Engineer: A tryptophan near the end of the chain marks our site on the target, a bacterial EndoU nuclease domain-containing protein from Micromonosporaceae.

The target is: MRPGRPKGSGYHYRPGGEDFPDRRILPGSKVTYPNGVYKAEPEFFDPTLNPPAGAWKPKAGNGGVSTFFPDDWTPAQVDNAVSGAFKNSTQVSGNKWIGTYHGVTIEGFYNQSGGFTHGWPVP

The starting minibinder, 93 residues long, is: QRLFDELLPYFEEAYRRGDADEAVIRFGRAAAERLGFRLEAEEGDDVVQLTFTNAAGEELIKPVEFSTDSERIVYEENRAALAEVVEELERLR

Structure prediction before any mutation:
């Protein structure tokens, strides 16, 4: 899953450790795990707040926290990560699956048809 | 819909506190109770997935996503998604 895709994508990949013009992580919020996956607290720029200047707002779900793929992964690795992990996945609870791709554990949900729609890295 | 309007306060109370996951889950629970479905709610990083099962064992799986758009757009999108949930549950029950 790449940041900046159509709505519903979230923020999960910062190539080279750099944020984008409209999304960032709070300084000091990054907690990195041995496999390079990390947690951080994203903010998203909302141009409709405090007009005309806009304002940064915290992520709404998951307690304001997202997980991120390793910063040194290529875009191609990130693009293939969820589908790759799904190929070796098992069901873990309800409609949630878990799999692996290049040493990173990835969770997601099944869609109505038994495929996948969403996935995110887990530490 | 009138049922949606009755259930909306469950969403809005938690949403107003900034607890978007809980807002969706509370709405889902109230809808399931009123319409006779079993609910499993699961939290992901950017999504809450609601799985409703009727007495016949038929499932409706509804992801409710938290996009990175403006606050107003996100609220309106989530509200519309929950209205759609109620419509689909009424058809399925």
């Amino acid at each position: 899953m790449r940041p900046g895709r159509p709505k519903g994508s979230g923020y999960h990949y910062r190539p080279g450790g750099e944020d984008f013009p409209d999304r960032r992580i709070l300084p000091g919020s990054k907690v990195t795990y041995p496999n390079g996956v990390y947690k951080a607290e994203p903010e998203f720029f909302d141009p409709t707040l405090n007009p005309p200047a806009g304002a940064w707002k915290p992520k709404a779900g998951n307690g304001g926290v997202s997980t991120f793929f390793p910063d040194d992964w290529t875009p191609a690795q990130v693009d293939n990560a969820v589908s790759g992990a799904f190929k070796n996945s098992t069901q873990v609870s309800g409609n949630k699956w878990i799999g692996t791709y290049h040493g990173v554990t990835i969770e997601g949900f099944y869609n109505q048809s038994g495929g996948f729609t969403h996935g995110w890295p887990v530490p | 819909q009138r049922l949606f309007d009755e259930l909306l306060p469950y969403f809005e109370e938690a949403y107003r506190r900034g607890d978007a996951d809980e807002a969706v889950i509370r709405f889902g629970r109230a809808a399931a109770e009123r319409l006779g479905f079993r609910l499993e709610a699961e939290e992901g990083d950017d999504v809450v997935q609601l799985t409703f099962t009727n007495a016949a064992g038929e499932e409706l799986i509804k992801p409710v996503e938290f996009s990175t758009d403006s606050e107003r757009i996100v609220y309106e999108e989530n509200r519309a998604a929950l209205a759609e949930v109620v419509e689909e549950l009424e058809r399925l029950r």

Analyst: That is the target's W120. Every structure and binding outcome here is a computed prediction, with no measurement behind it.

Engineer: In the first trial, are Q to L at position 49 and S to K at position 70 likely to make the binder stickier?

Analyst: No, likely far less sticky. Binder strand residue Q49 rests on target F109 and hydrogen-bonds to the Y110 backbone, which a leucine side chain cannot do. Loop residue S70 makes little contact. No reliable pose emerges.

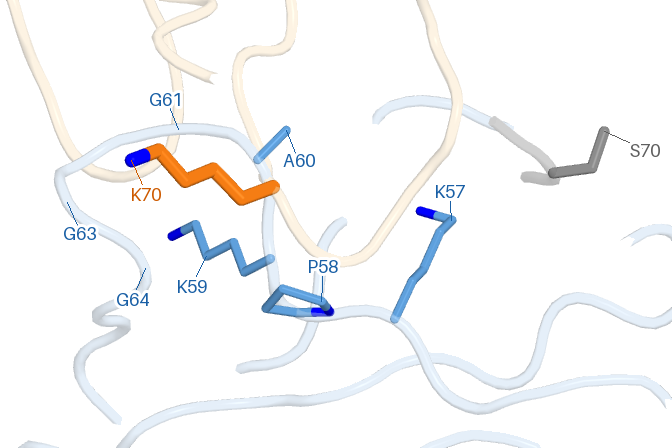
S to K at position 70, overlaid on the earlier pose near target K57 and K59, with old side chain gray, new orange and target blue. In every panel, a dashed line is a polar contact in that particular model; the text counts only contacts that most of the models share.

Engineer: Are V to G at position 47 and P to A at position 63 a gain or a loss?

Analyst: Seemingly a large loss. Both strand residues lean on target H118, and V47 also on F109. Their smaller replacements only graze the target and the pose shifts, suggesting that nonpolar bulk matters here.

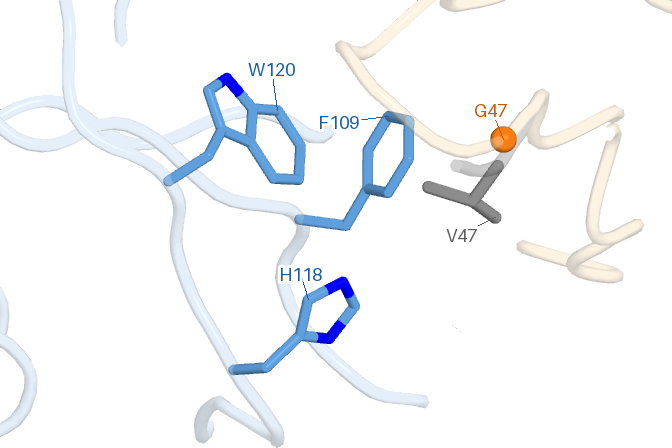
V to G at position 47, with target F109, H118 and W120.

Engineer: Do E to I at position 40, D to W at position 46 and S to A at position 67 at least match the running best?

Analyst: No, they are predicted to fall far short, with no dependable pose. Binder loop residue D46 bonds to target H12 and K59; tryptophan is bulky and uncharged. The other positions are peripheral.

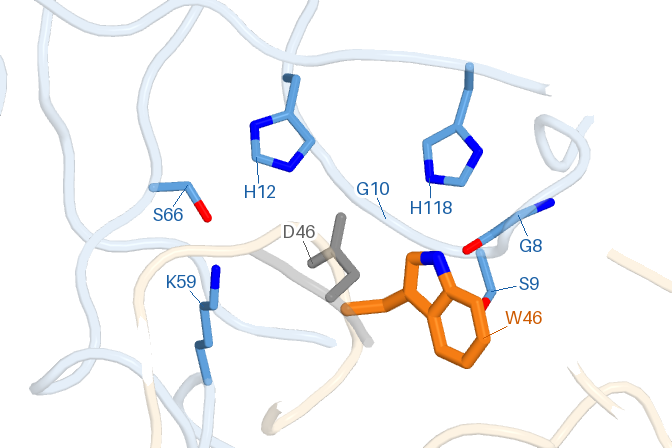
D to W at position 46, with target H12 and K59.

Engineer: Would G to A at position 44 and R to L at position 72 bind better or worse?

Analyst: Much worse, by prediction, and the pose is uncertain. The binder's loop G44 skims target F109 and W120, while helical R72 has no steady contact. The contacts leave this unexplained.

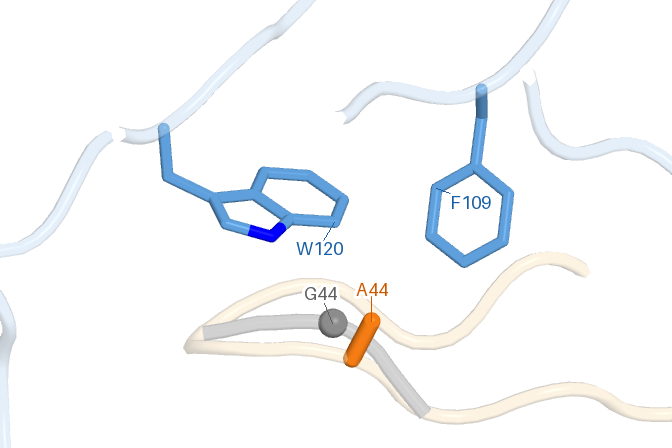
G to A at position 44, with target F109 and W120.

Engineer: Should E to L at position 42 and T to D at position 68 make it stickier?

Analyst: Yes, likely stickier, so this becomes the running best. On the binder's first strand, L42 gives up glutamate's hydrogen bonds but packs on target N95 and F109, while binder E40 now bonds to N95. In the loop, T68's hydrogen bond to target R23 becomes D68's salt bridges with R2 and R23. Either replacement could be responsible.

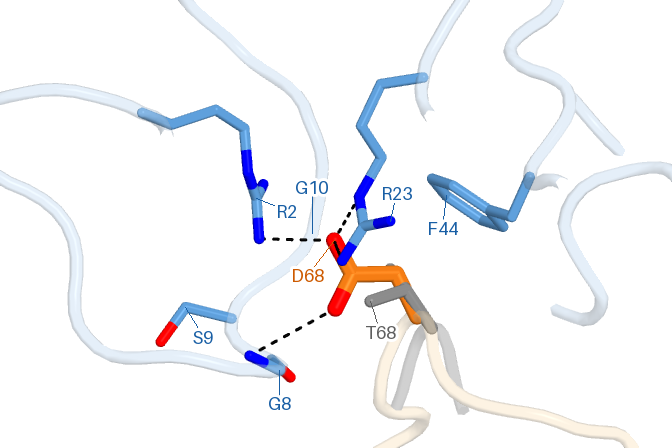
T to D at position 68, with target R2, R23 and F44.

Engineer: Gain or loss for D to A at position 21, D to V at position 45 and L to Q at position 60?

Analyst: Seemingly a heavy loss, without a credible pose. Binder loop residue D45 pairs with target K59 and hydrogen-bonds to S66 and T67, a polar pocket ill suited to valine. Helical D21 also loses the group that bonds to target N62; L60 hardly touches.

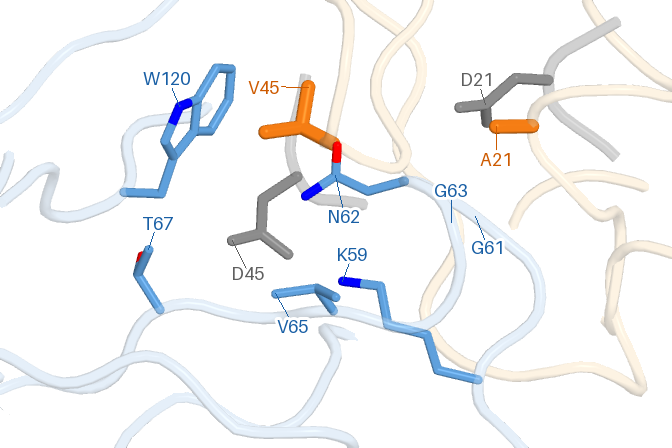
D to V at position 45 and D to A at position 21, overlaid on the earlier pose near target K59, N62 and T67.

Engineer: Do D to M at position 21, D to L at position 68 and S to F at position 70 keep up with the running best?

Analyst: No, they are expected to trail badly, with no trustworthy pose. All three replacements are greasy, and binder D21's hydrogen bond and D68's arginine pairing need polar groups.

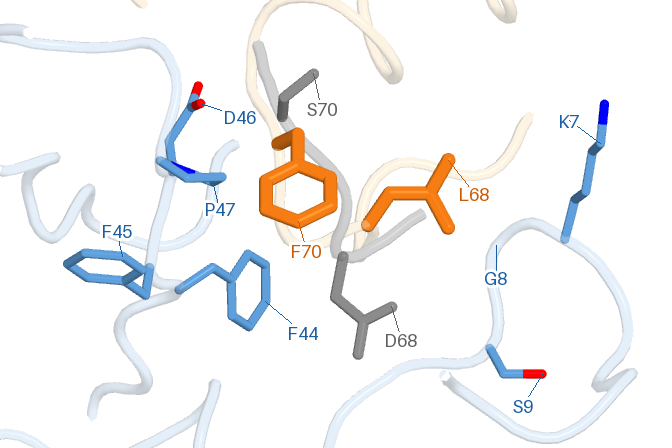
D to L at position 68 and S to F at position 70, near target F44 and D46.

Engineer: Better or worse with D to N at position 46, I to R at position 61 and V to L at position 74?

Analyst: Better, as modelled, and all three carry forward. Binder N46 trades the salt bridge to target K59 for a hydrogen bond and leaves H12. Strand residue R61 keeps isoleucine's Q112 contacts and adds hydrogen bonds to target N95 and the N111 backbone. Helical L74 reaches target A60. The credit cannot be divided.

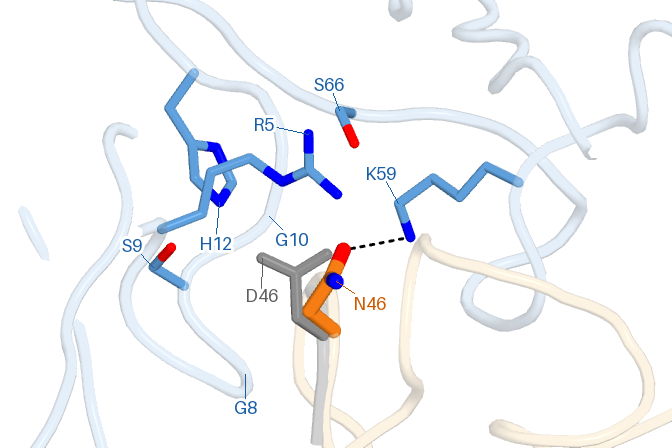
D to N at position 46, with target H12 and K59.

Engineer: Are E to Y at position 43 and G to N at position 44 likely to add stickiness?

Analyst: No, likely far less sticky, with the pose unresolved. Both binder positions only brush target F109. Perhaps the turn after the first strand needs glycine's flexibility.

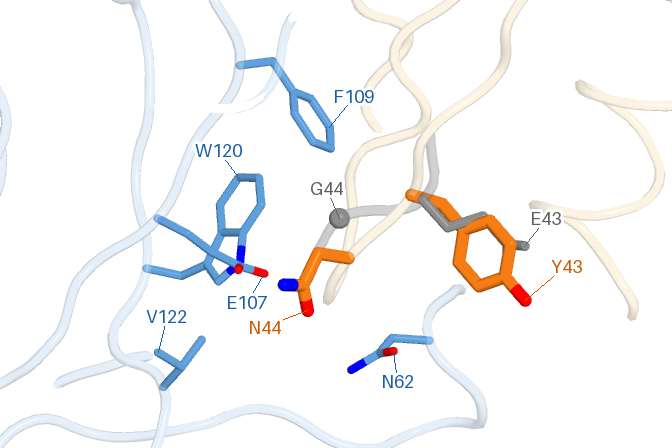
E to Y at position 43 and G to N at position 44, overlaid on the earlier pose near target F109 and W120.

Engineer: Are S to A at position 67, D to S at position 69 and E to Y at position 71 a gain or a loss?

Analyst: Seemingly a large loss, leaving no firm pose. Binder loop residue D69 pairs with target R5, and helical E71 lies against L49 and K57. Removing acids beside these basic residues may be the cost.

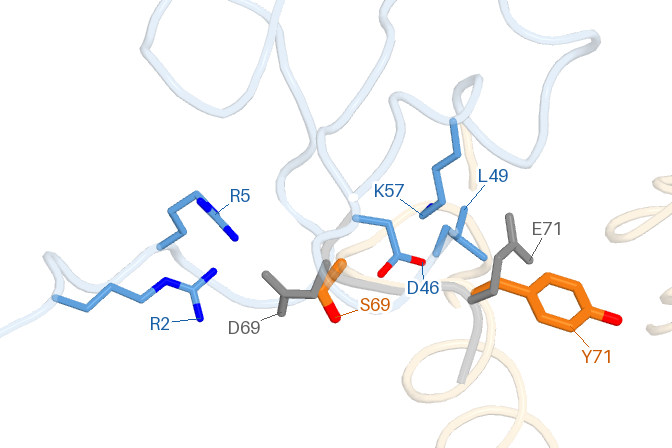
E to Y at position 71 and D to S at position 69, overlaid on the earlier pose near target R5, L49 and K57.

Engineer: Do E to F at position 43, D to R at position 45 and S to D at position 70 hold level with the running best?

Analyst: No, the prediction falls far below it and offers no reliable pose. Arginine would put positive charge where binder D45 meets target K59, a plausible cause, since the other positions make little contact.

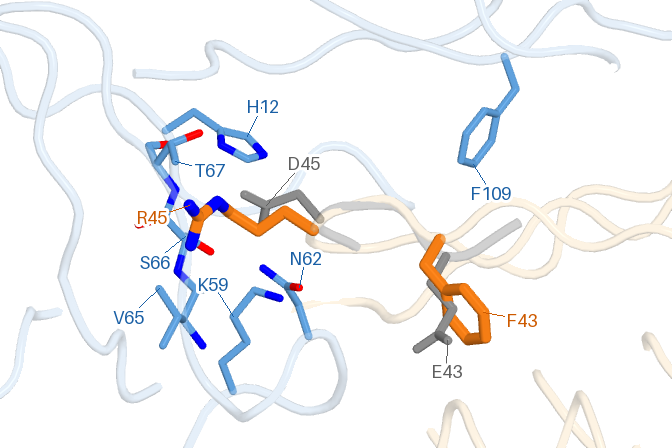
D to R at position 45 and E to F at position 43, overlaid on the earlier pose near target K59, S66 and F109.

Engineer: Would E to K at position 65 and D to L at position 69 bind better or worse?

Analyst: Predicted much worse, with no settled pose. Binder strand residue E65 hydrogen-bonds to target H118, and D69 pairs with R5. Both replacements remove negative charge facing a basic surface.

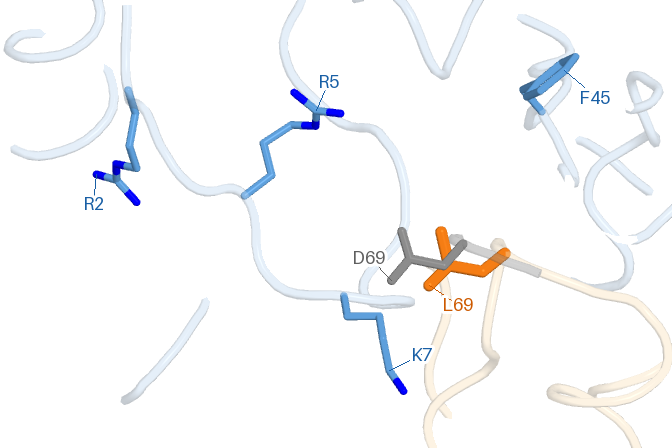
D to L at position 69, with target R5 and K7.

Engineer: Is it stickier with E to R at position 65, F to N at position 66 and S to Q at position 67?

Analyst: No, likely far less sticky. Binder R65 loses target H118, and loop residue N66 keeps G61 but loses phenylalanine's contact with A60. Q67 reaches target G10 and K59, apparently without compensating.

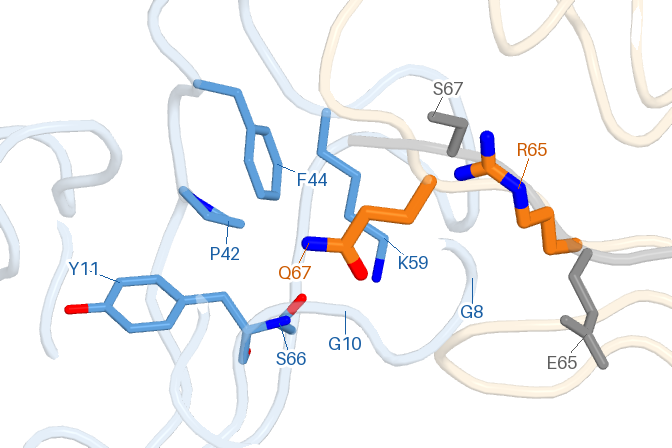
S to Q at position 67 and E to R at position 65, with the old binder overlaid on the new pose near target G8, G10 and K59.

Engineer: Gain or loss for L to E at position 42, E to H at position 65 and D to V at position 68?

Analyst: Seemingly a steep loss, and the pose is doubtful. Binder position 42 reverts to a charge beside target F109, E65's bond to H118 is put at risk, and valine cannot keep D68's salt bridges, now with target R5 and R23.

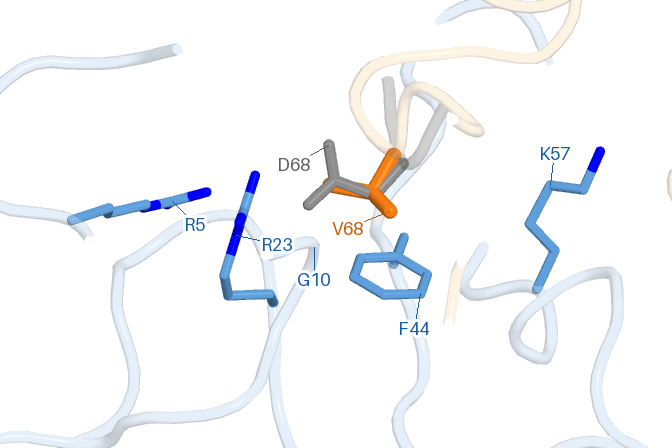
D to V at position 68, with target R5, R23 and F44.

Engineer: Do L to M at position 42 and L to A at position 60 match the running best?

Analyst: No, they are predicted to fall short. Binder M42 still packs on target N95 and F109, and strand position 60 still only grazes Q112. Binder E40's bonds to N95 and D68's bridge to R5 vanish, so the effect may be indirect.

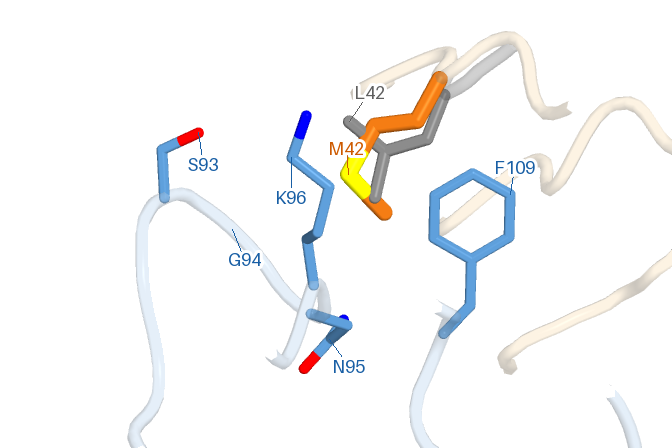
L to M at position 42, with target N95 and F109.

Engineer: Better or worse with E to T at position 40, R to L at position 61 and F to S at position 66?

Analyst: Far worse in the prediction, with no convincing pose. Binder E40 and R61 both hydrogen-bond to target N95; threonine is probably too short and leucine is nonpolar. Serine also lacks F66's bulk against target A60.

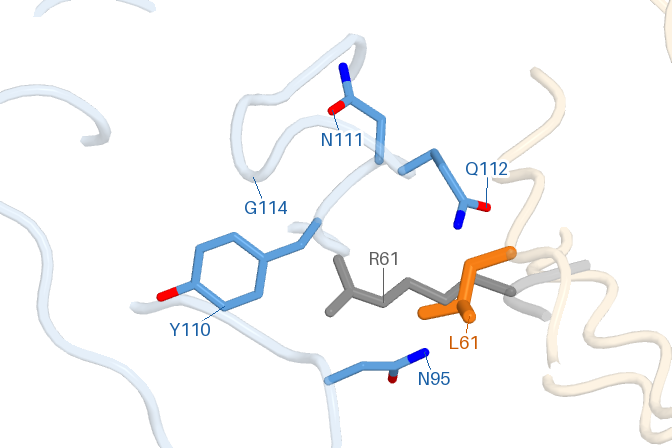
R to L at position 61, with target N95, N111 and Q112.

Engineer: Might R to H at position 61 and E to N at position 65 make it stickier?

Analyst: No, likely less sticky. Binder H61 keeps target N95 and Q112 but misses the N111 backbone. N65 still hydrogen-bonds to target H118 but loses the packing there and on G8. Reach may matter at both positions.

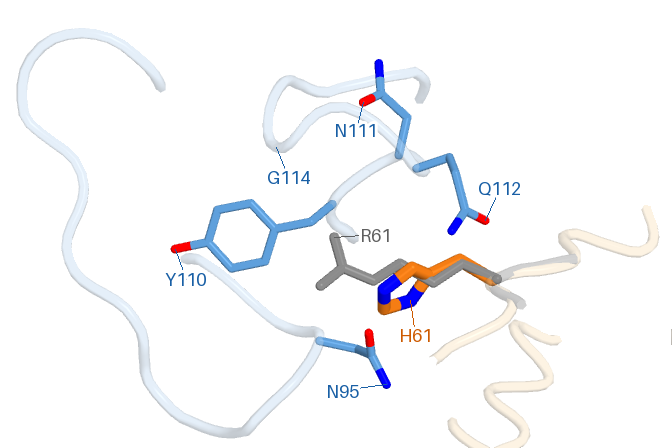
R to H at position 61, with target N95, N111 and Q112.

Engineer: Are A to P at position 20, L to F at position 42 and G to P at position 44 a gain or a loss?

Analyst: Seemingly a large loss, with no clear pose. Prolines could distort the binder's helix at 20 and loop at 44, and phenylalanine may crowd target N95 and F109.

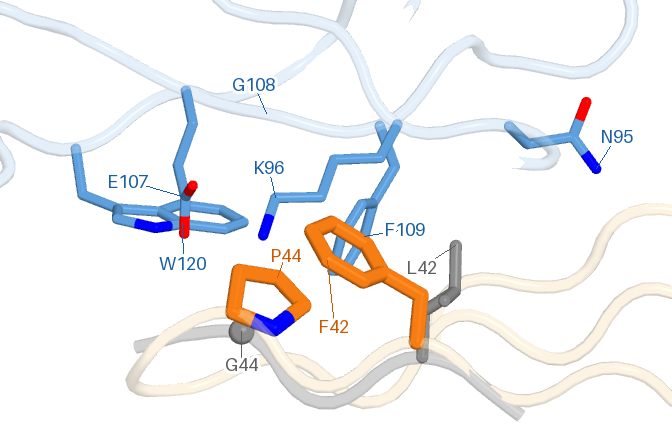
L to F at position 42 and G to P at position 44, overlaid on the earlier pose near target N95, F109 and W120.

Engineer: Do N to D at position 46 and Q to L at position 49 at least equal the running best?

Analyst: No, they are predicted to fall far short. Binder D46 regains target H12 and the K59 salt bridge. L49 packs on target N95 and F109 but loses the Y110 backbone bond, and binder E40 lets go of N95. Since aspartate served in earlier designs, I suspect the leucine.

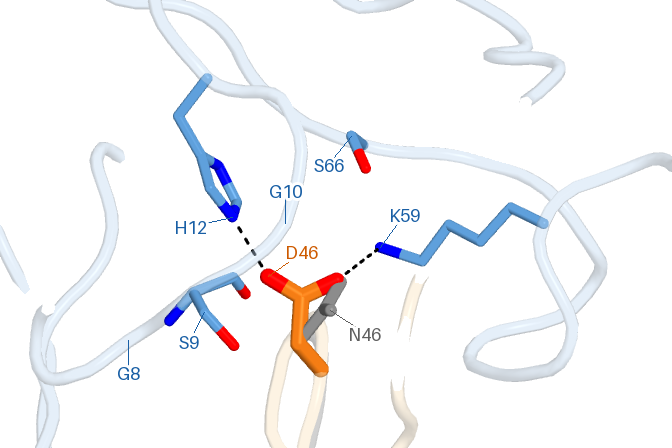
N to D at position 46, with target H12 and K59.

Engineer: Which design comes out on top?

Analyst: The eighth trial's, with a confident interface and far better predicted binding than the start. It carries L42, N46, R61, D68 and L74: QRLFDELLPYFEEAYRRGDADEAVIRFGRAAAERLGFRLEALEGDNVVQLTFTNAAGEELRKPVEFSDDSERILYEENRAALAEVVEELERLR

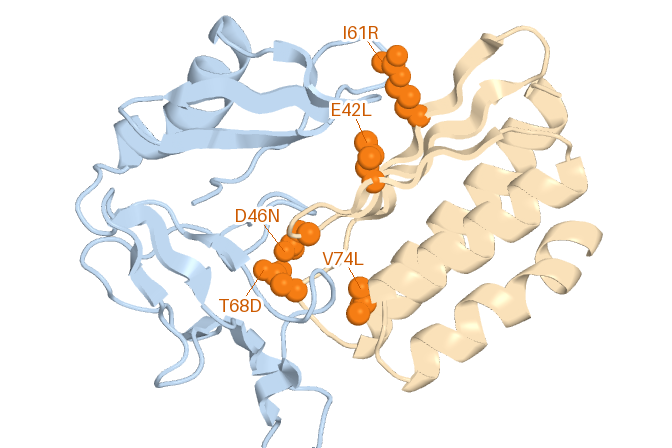
The final complex, target pale blue and binder pale orange, with side chains that differ from the start as orange spheres.

Engineer: What does this target want from a binder?

Analyst: The predictions favor acids facing its basic residues: binder D45 at target K59, and D68 and D69 at R5, with D68 also reaching R23. They favor moderate nonpolar side chains, binder L42 and V47, on target F109, with V47 also on W120, and binder F66 and L74 against target A60. Long polar side chains supply hydrogen bonds: binder E40 and R61 to target N95, Q49 to the Y110 backbone, and E65 to H118.

They disfavor stripping or reversing those acids, putting leucine at binder position 49, shrinking V47 or replacing G44. Every trial combines replacements, so each single-position preference remains an inference.